Side-chain swaps in a minibinder against methylated-DNA--[protein]-cysteine S-methyltransferase

The target is methylated-DNA--[protein]-cysteine S-methyltransferase from Bacillaceae.

Target sequence: MNTFYRNVKVPVFGNVYLISTEKGLSHILVSKSEFAQFQLRHYVQEGDAESWAAKAEQELLDYFAGNRTNFEVPLDIMTGTPFQRQVWAVLSTIPYGEVWSYADVARAINNPKAVRAVGQANRANPIPVIVPCHRVIGKSGKLTGYAGKQIGLKEELLQLEGMNAQNGMLIRG

Starting binder sequence: QRDLFARYVSPEQRERIRERARELVAENPDADLNTLMQAFARYLRRELSPRDRRRAFNAYFFALLGAYDEERRR

Co-folded model of the target and the binder:
Amino acid sequence: MNTFYRNVKVPVFGNVYLISTEKGLSHILVSKSEFAQFQLRHYVQEGDAESWAAKAEQELLDYFAGNRTNFEVPLDIMTGTPFQRQVWAVLSTIPYGEVWSYADVARAINNPKAVRAVGQANRANPIPVIVPCHRVIGKSGKLTGYAGKQIGLKEELLQLEGMNAQNGMLIRG
Amino acid sequence: QRDLFARYVSPEQRERIRERARELVAENPDADLNTLMQAFARYLRRELSPRDRRRAFNAYFFALLGAYDEERRR
């Protein structure tokens, strides 16, 4: 299986690396360090205009410009435990401009006690934005981020989607 | 309230939704589960109110997951 990359600058994240296979987008890596580690473990070549990485690049640019609310690029997630894959599948159903709690996700996979594990799976999402882990928040509206310091990224994504997110909280209606 | 699903979705609508899940999997045998879930969620948005989608979601998630797992065993 060949892998292809595109490096694209987007709002909120800066430079990201989109990784695809011949079947679909497999990763969005949000730092050069993550990409370098990926390159140590996989042969990857720059994708041309026909690659899924190039399609994902265009769709992300459209999303950040406010011109796209749904993604059409096929995905190819070949990693993760069965539990993680179920969580990511539930995330994929949360519409643009809507949010769920971690408990809502746990109930959706019929494992209502697994709230902390859902949070861990949410943080382990290989394709942020497109698999919308940013649309999952604490029950009180509190934003818990990717490792805390990324709460600002979550805030900006929710604001882009038309929600009132500020000071680590989603303010509803 | 043991079966919130039965309150919000008729037997006929449940069967249409299950059939759509099977069709999506059959039409897309190599598709990633997340790709199928995004397509299925779009279908559900046409069929159910936001409240009914949220309250009955696990039934529909497991309908698609069940069809997906069954197809991948073959």

All structures and effects on binding described here are inferred by computation, not measured.

Step 1 swaps F to L at position 57 and N to E at position 58, both in binder helix 4. Assessed against the target, the variant shows a large gain in predicted affinity. The starting design cannot be placed reliably on the target, whereas L57 now rests against target T93 and W100, and E58 against target A108. Leucine may fit beside the tryptophan more easily than a rigid phenyl ring, and glutamate may suit the nearby target R107, but neither swap can be credited alone. Both are carried forward.

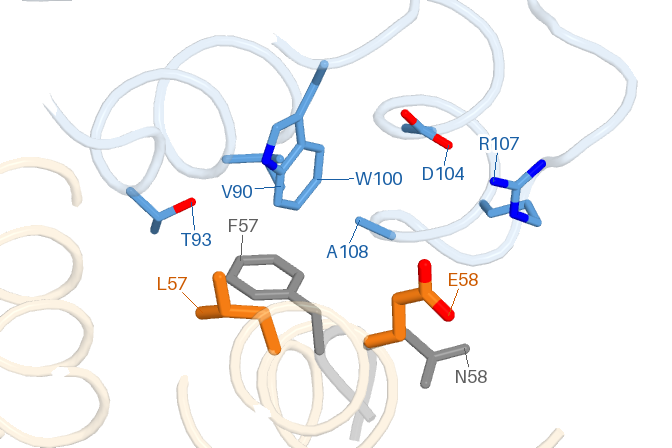
F to L at position 57 and N to E at position 58 near target T93, W100 and A108, with old side chains in gray, new ones in orange and target residues in blue. Here and below, any dashes link polar atoms that lie close in one sampled model; some don't hold up in repeat predictions, and the text doesn't count them.

Step 2 swaps F to Y at position 62, in helix 4. With this change, the binder is predicted to hold the target far more loosely. F62 lies against target Q86, I109 and N110. Tyrosine adds a hydrogen bond to the I109 backbone but leaves Q86, while binder R45 loses target P95 and binder F61 loses target A89. Accommodating the hydroxyl probably shifts the binder at the expense of its packing. F62 stays.

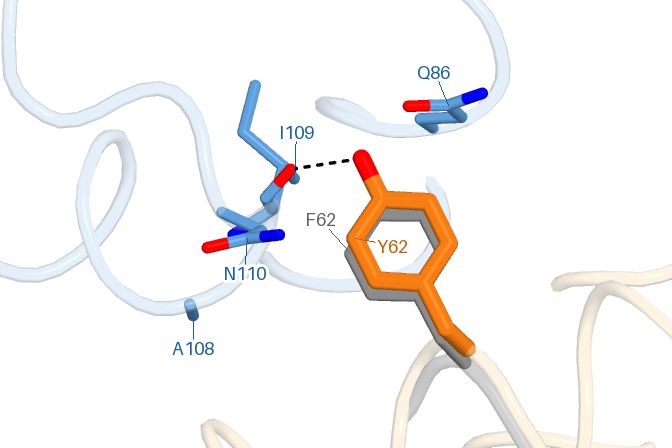
F to Y at position 62, with target Q86, I109 and N110.

Step 3 swaps R to N at position 54 and E to Q at position 58, both in helix 4. The computed verdict is greatly reduced binding. In the best design so far, R54 lies against target W100 and forms a salt bridge with target D104, despite the like charge of target R107 nearby, and E58 touches target A108. With neutral amides at both positions, no dependable binding arrangement emerges. The lost charges are a plausible cause, and neither swap is kept.

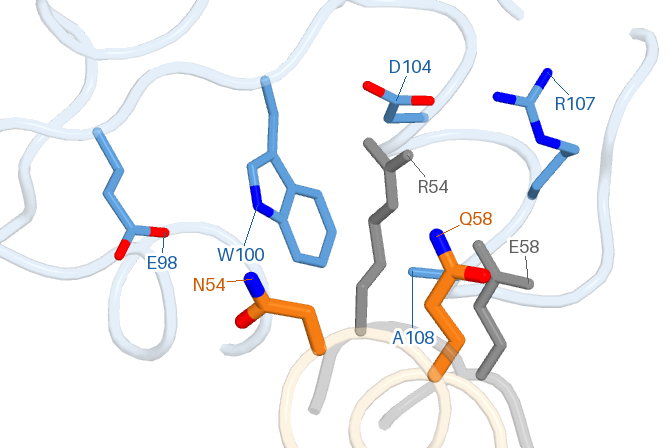
R to N at position 54 and E to Q at position 58, with target W100, D104, R107 and A108.

Step 4 examines R to L at position 54 alone, and the predicted result is a large loss of binding relative to the best design so far. The binder again has no well-defined position on the target. Leucine offers a nonpolar surface for target W100 but cannot pair with target D104, which suggests that the charge and reach of arginine matter here. R54 is retained.

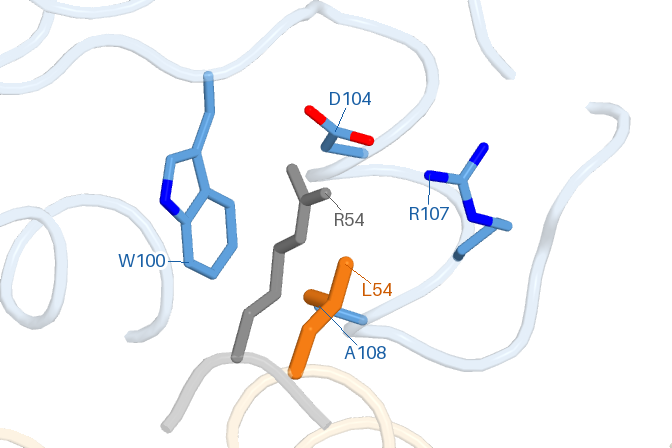
R to L at position 54, with target W100, D104, R107 and A108.

Step 5 swaps D to G at position 32, in a loop, and A to N at position 41, in helix 3. The predicted binding outlook is strongly negative. D32 contacts target L75 and D76 and hydrogen-bonds to the backbone of target I77, while A41 sits against target T93. The variant cannot be positioned with confidence, even though glycine removes a negative charge close to D76. A looser loop or crowding at position 41 could be responsible, and both swaps are dropped.

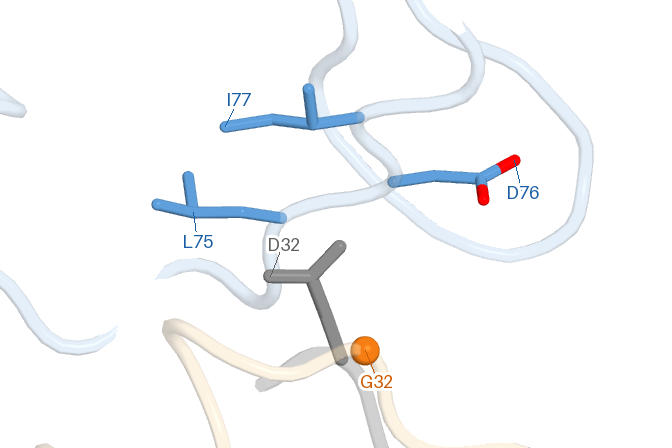
D to G at position 32, with target L75, D76 and I77.

In step 6, when R to L at position 54 and L to V at position 65 are introduced into helix 4 of the best design so far, modelled binding is greatly weakened. No reliable complex remains to support the contacts of position 54 with target W100 and D104, or of position 65 with target Q86. The swap at position 54 has this effect on its own, so the step says little about valine. Neither is kept.

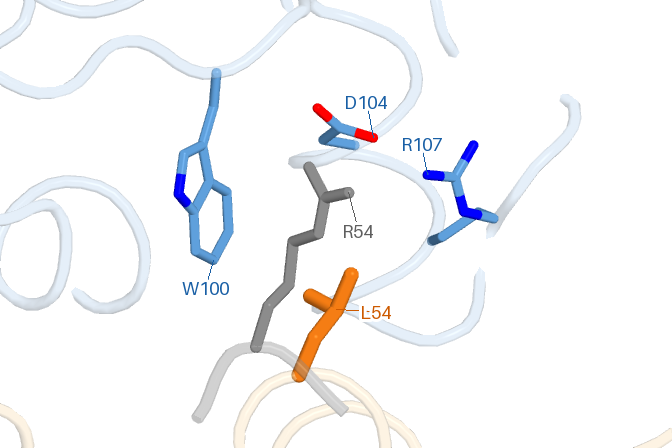
R to L at position 54, with target W100, D104 and R107.

Step 7 swaps R to Q at position 45, in helix 3. Set against the target, this variant gains predicted affinity. Glutamine leans on target P95 just as arginine does, and binder Q38 acquires a hydrogen bond to the backbone of target I130. Contact with proline needs no charge, and the shorter, neutral side chain may let helix 3 settle more favorably. Q45 is carried forward.

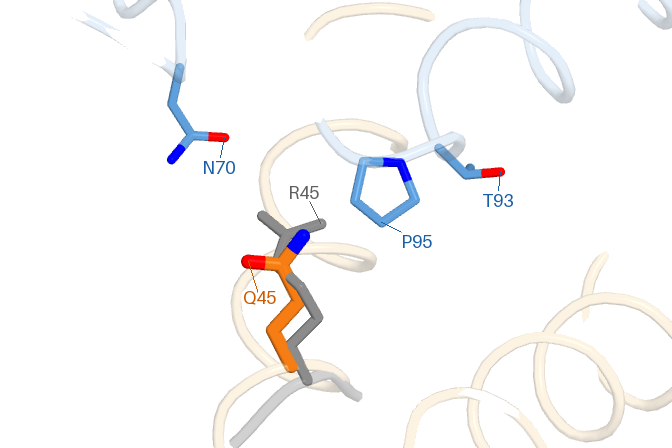
R to Q at position 45, with target N70, T93 and P95.

Step 8 swaps F to H at position 61 and F to M at position 62, in helix 4. Once both are in place, the binder is expected to bind much more loosely. F61 covers a largely nonpolar patch formed by target Q86, A89, V90 and I109. Histidine keeps only V90 from that patch, although it also touches target A108 and hydrogen-bonds to its backbone. Methionine merely grazes target N110, where F62 meets Q86, I109 and N110. The new hydrogen bond apparently cannot replace the packing of the phenyl rings, and both phenylalanines stay.

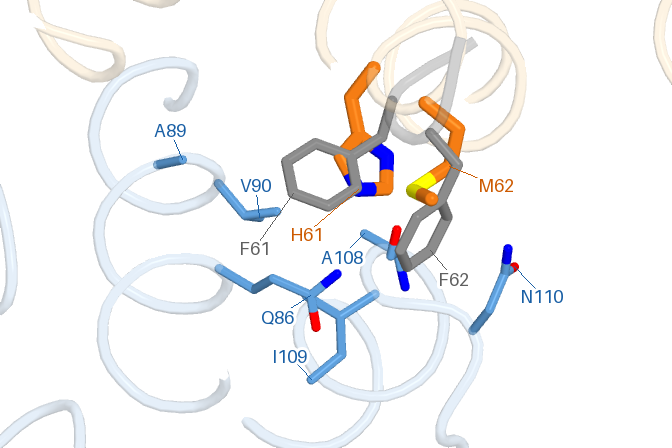
F to H at position 61 and F to M at position 62, with target Q86, A89, V90, A108, I109 and N110.

Step 9 swaps F to Y at position 61, and the verdict is a steep fall in predicted binding. Tyrosine retains target V90 but gives up Q86, A89 and I109, and binder L65 also parts from target Q86. Since the only addition is a hydroxyl, this patch seems to have little tolerance for extra length or polarity on the ring. F61 is retained.

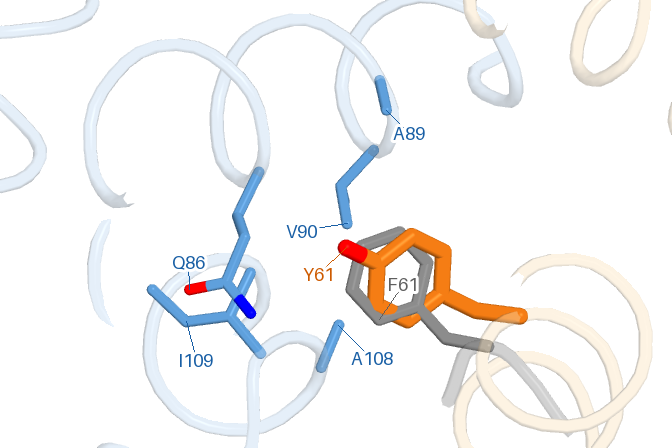
F to Y at position 61, with target Q86, A89, V90 and I109.

Step 10 tests A to R at position 41, in helix 3, with L to M at position 65, in helix 4. The computed result is a large loss of binding compared with the best design so far. Arginine keeps the contact of alanine with target T93, reaches target P95, and hydrogen-bonds to target N70 and the backbone of target S92. Methionine only brushes target Q86, against which leucine packs. These contacts do not readily explain so large a loss, and neither swap is kept.

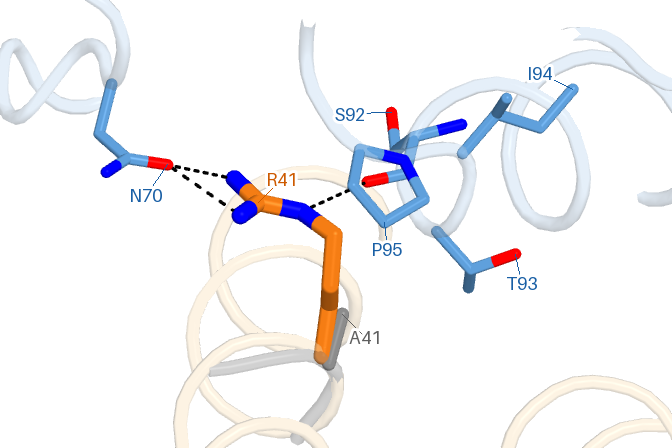
A to R at position 41, with target N70, S92, T93 and P95.

Step 11 swaps M to Y at position 37 and A to Q at position 41, both in helix 3. The modelled outlook for binding is very unfavorable. In the best design so far, M37 lies across target A89 and T93, with A41 also against T93, but the variant finds no convincing placement. This face of the helix may approach the target too closely for bulkier, more polar side chains, although the swaps are not tested separately. M37 and A41 stay.

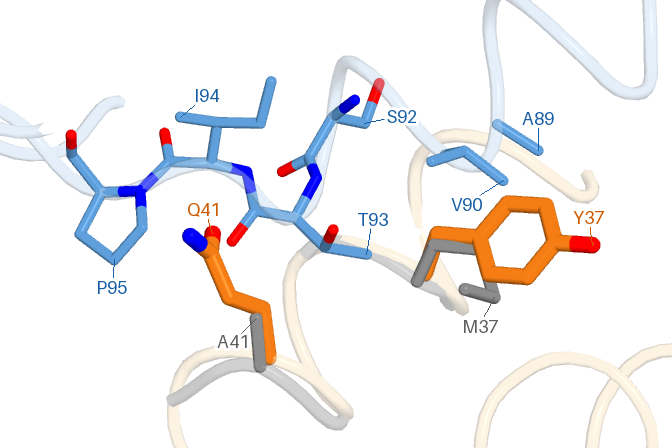
M to Y at position 37 and A to Q at position 41, with the variant laid onto the earlier design's pose beside target A89, S92, T93 and P95.

In step 12, when L to R at position 57 is introduced into the best design so far, predicted binding improves. Arginine keeps the contact of leucine with target W100 and exchanges target T93 for a salt bridge with target D104, close to the like charge of target R107. Binder Y60 now meets T93, and binder N34 meets target S92. In return, binder R54 leaves W100, binder E58 loses a salt bridge with R107, and binder L65 leaves target Q86. The new charge pairing and packing seem to outweigh these losses, and R57 is carried forward.

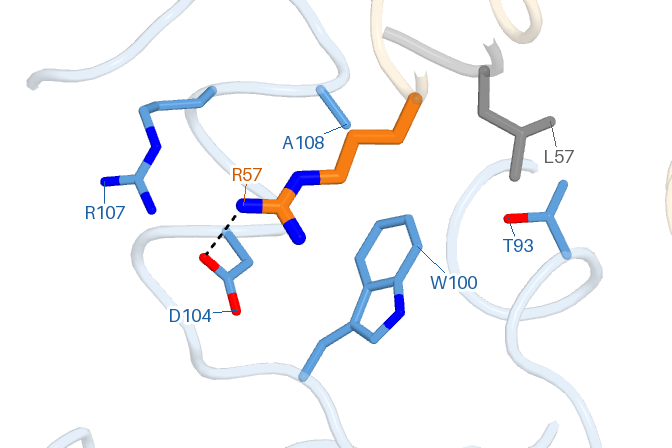
L to R at position 57, with target T93, W100, D104 and R107.

Step 13 swaps R to I at position 42, in helix 3. Evaluated against the target, the variant shows a large drop in predicted affinity. Both side chains touch target N70, but only arginine hydrogen-bonds to the backbone of target F71. Binder D32 also loses its packing with target D76, as does binder N34 with target S92. The short, branched side chain may unsettle this part of the interface beyond its own contacts. R42 stays.

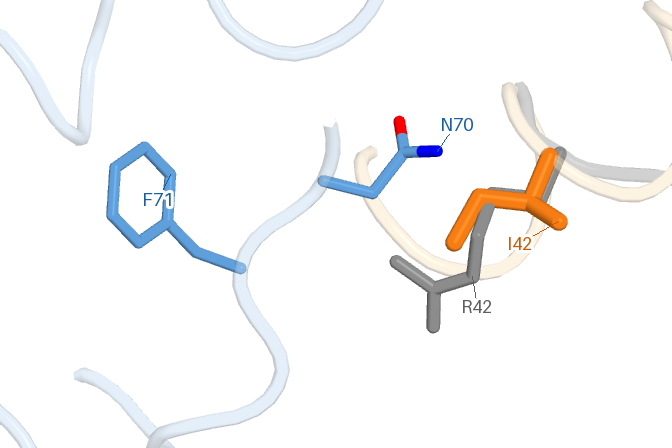
R to I at position 42, with target N70 and F71.

Step 14 swaps R to N at position 57 and F to W at position 62. With the pair in place, the binder is predicted to bind more loosely. Asparagine still touches target W100 but lacks the salt bridge with target D104, and binder Y60 loses target T93. Tryptophan preserves the contacts of F62 with target I109 and N110 and adds a hydrogen bond to the backbone of target A108. The losses around position 57 are a plausible cause, though a cost from the larger ring cannot be excluded. Both swaps are dropped.

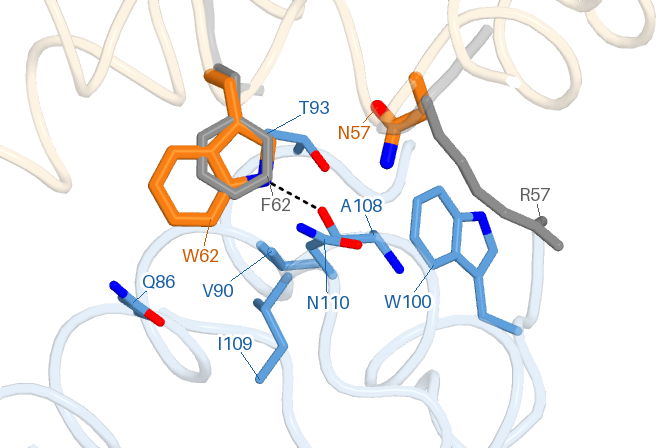
R to N at position 57 and F to W at position 62, with target T93, W100, A108, I109 and N110.

Step 15 swaps P to R at position 50 and R to I at position 57, both in helix 4. The computed verdict is improved binding. Proline scarcely reaches target E98, whereas arginine lies against it and forms a salt bridge. Isoleucine gives up the salt bridge with target D104, but it contacts target T93 and W100 and removes a positive charge from beside target R107. Binder R54 gains packing against W100 and D104, and binder E58 against R107. Binder N34 and Y60 lose their packing with target S92 and T93, respectively, and binder R42 loses its hydrogen bond to target F71, so that bond alone is unlikely to explain step 13. Spreading the arginines between E98 and D104 may be better than crowding them near R107, but neither swap is isolated. Both are kept.

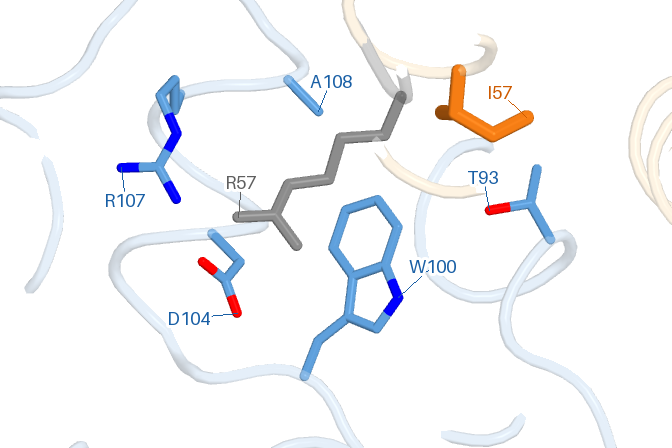
R to I at position 57, with target T93, W100, D104 and R107.

The best design overall is that of step 15, which differs from the start by Q45, R50, I57 and E58. It is predicted to bind far better than the starting design, and its interface is modelled with confidence.

Final binder sequence: QRDLFARYVSPEQRERIRERARELVAENPDADLNTLMQAFARYLQRELSRRDRRRAIEAYFFALLGAYDEERRR

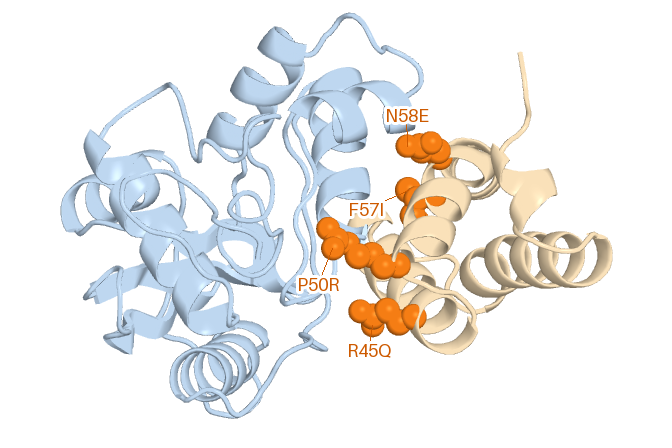
The whole final complex, with the target in pale blue, the binder in pale orange and the side chains that differ from the start as orange spheres.

The predictions favor a binder whose helix 4 combines matched charges with nonpolar packing. Binder R50 and R53 pair with target E98, binder R54 with target D104, and binder E58 with target R107. Position 57 faces target W100 and accepts leucine, arginine or isoleucine, with isoleucine alongside R50 faring best. Phenylalanines are favored at position 61, over target Q86, A89, V90 and I109, and at position 62, against Q86, I109 and N110, with binder L65 also meeting Q86.

Along helix 3 and the preceding loop, the favored design uses polar residues to reach the target backbone: binder D32, N34, T35 and Q38 hydrogen-bond to target I77, A89, L75 and I130, respectively. It keeps methionine at position 37 and a small alanine at position 41 against target T93, arginine at position 42, and a neutral glutamine at position 45 against target P95. The predictions argue against replacing binder R54 or R42 with a branched nonpolar residue and against tyrosine at position 61 or 62. Larger residues at position 41 also fare poorly, though they are tried only alongside other swaps. A new hydrogen bond is not in itself a sign of better predicted binding, least of all when it costs packing on the target's nonpolar patch.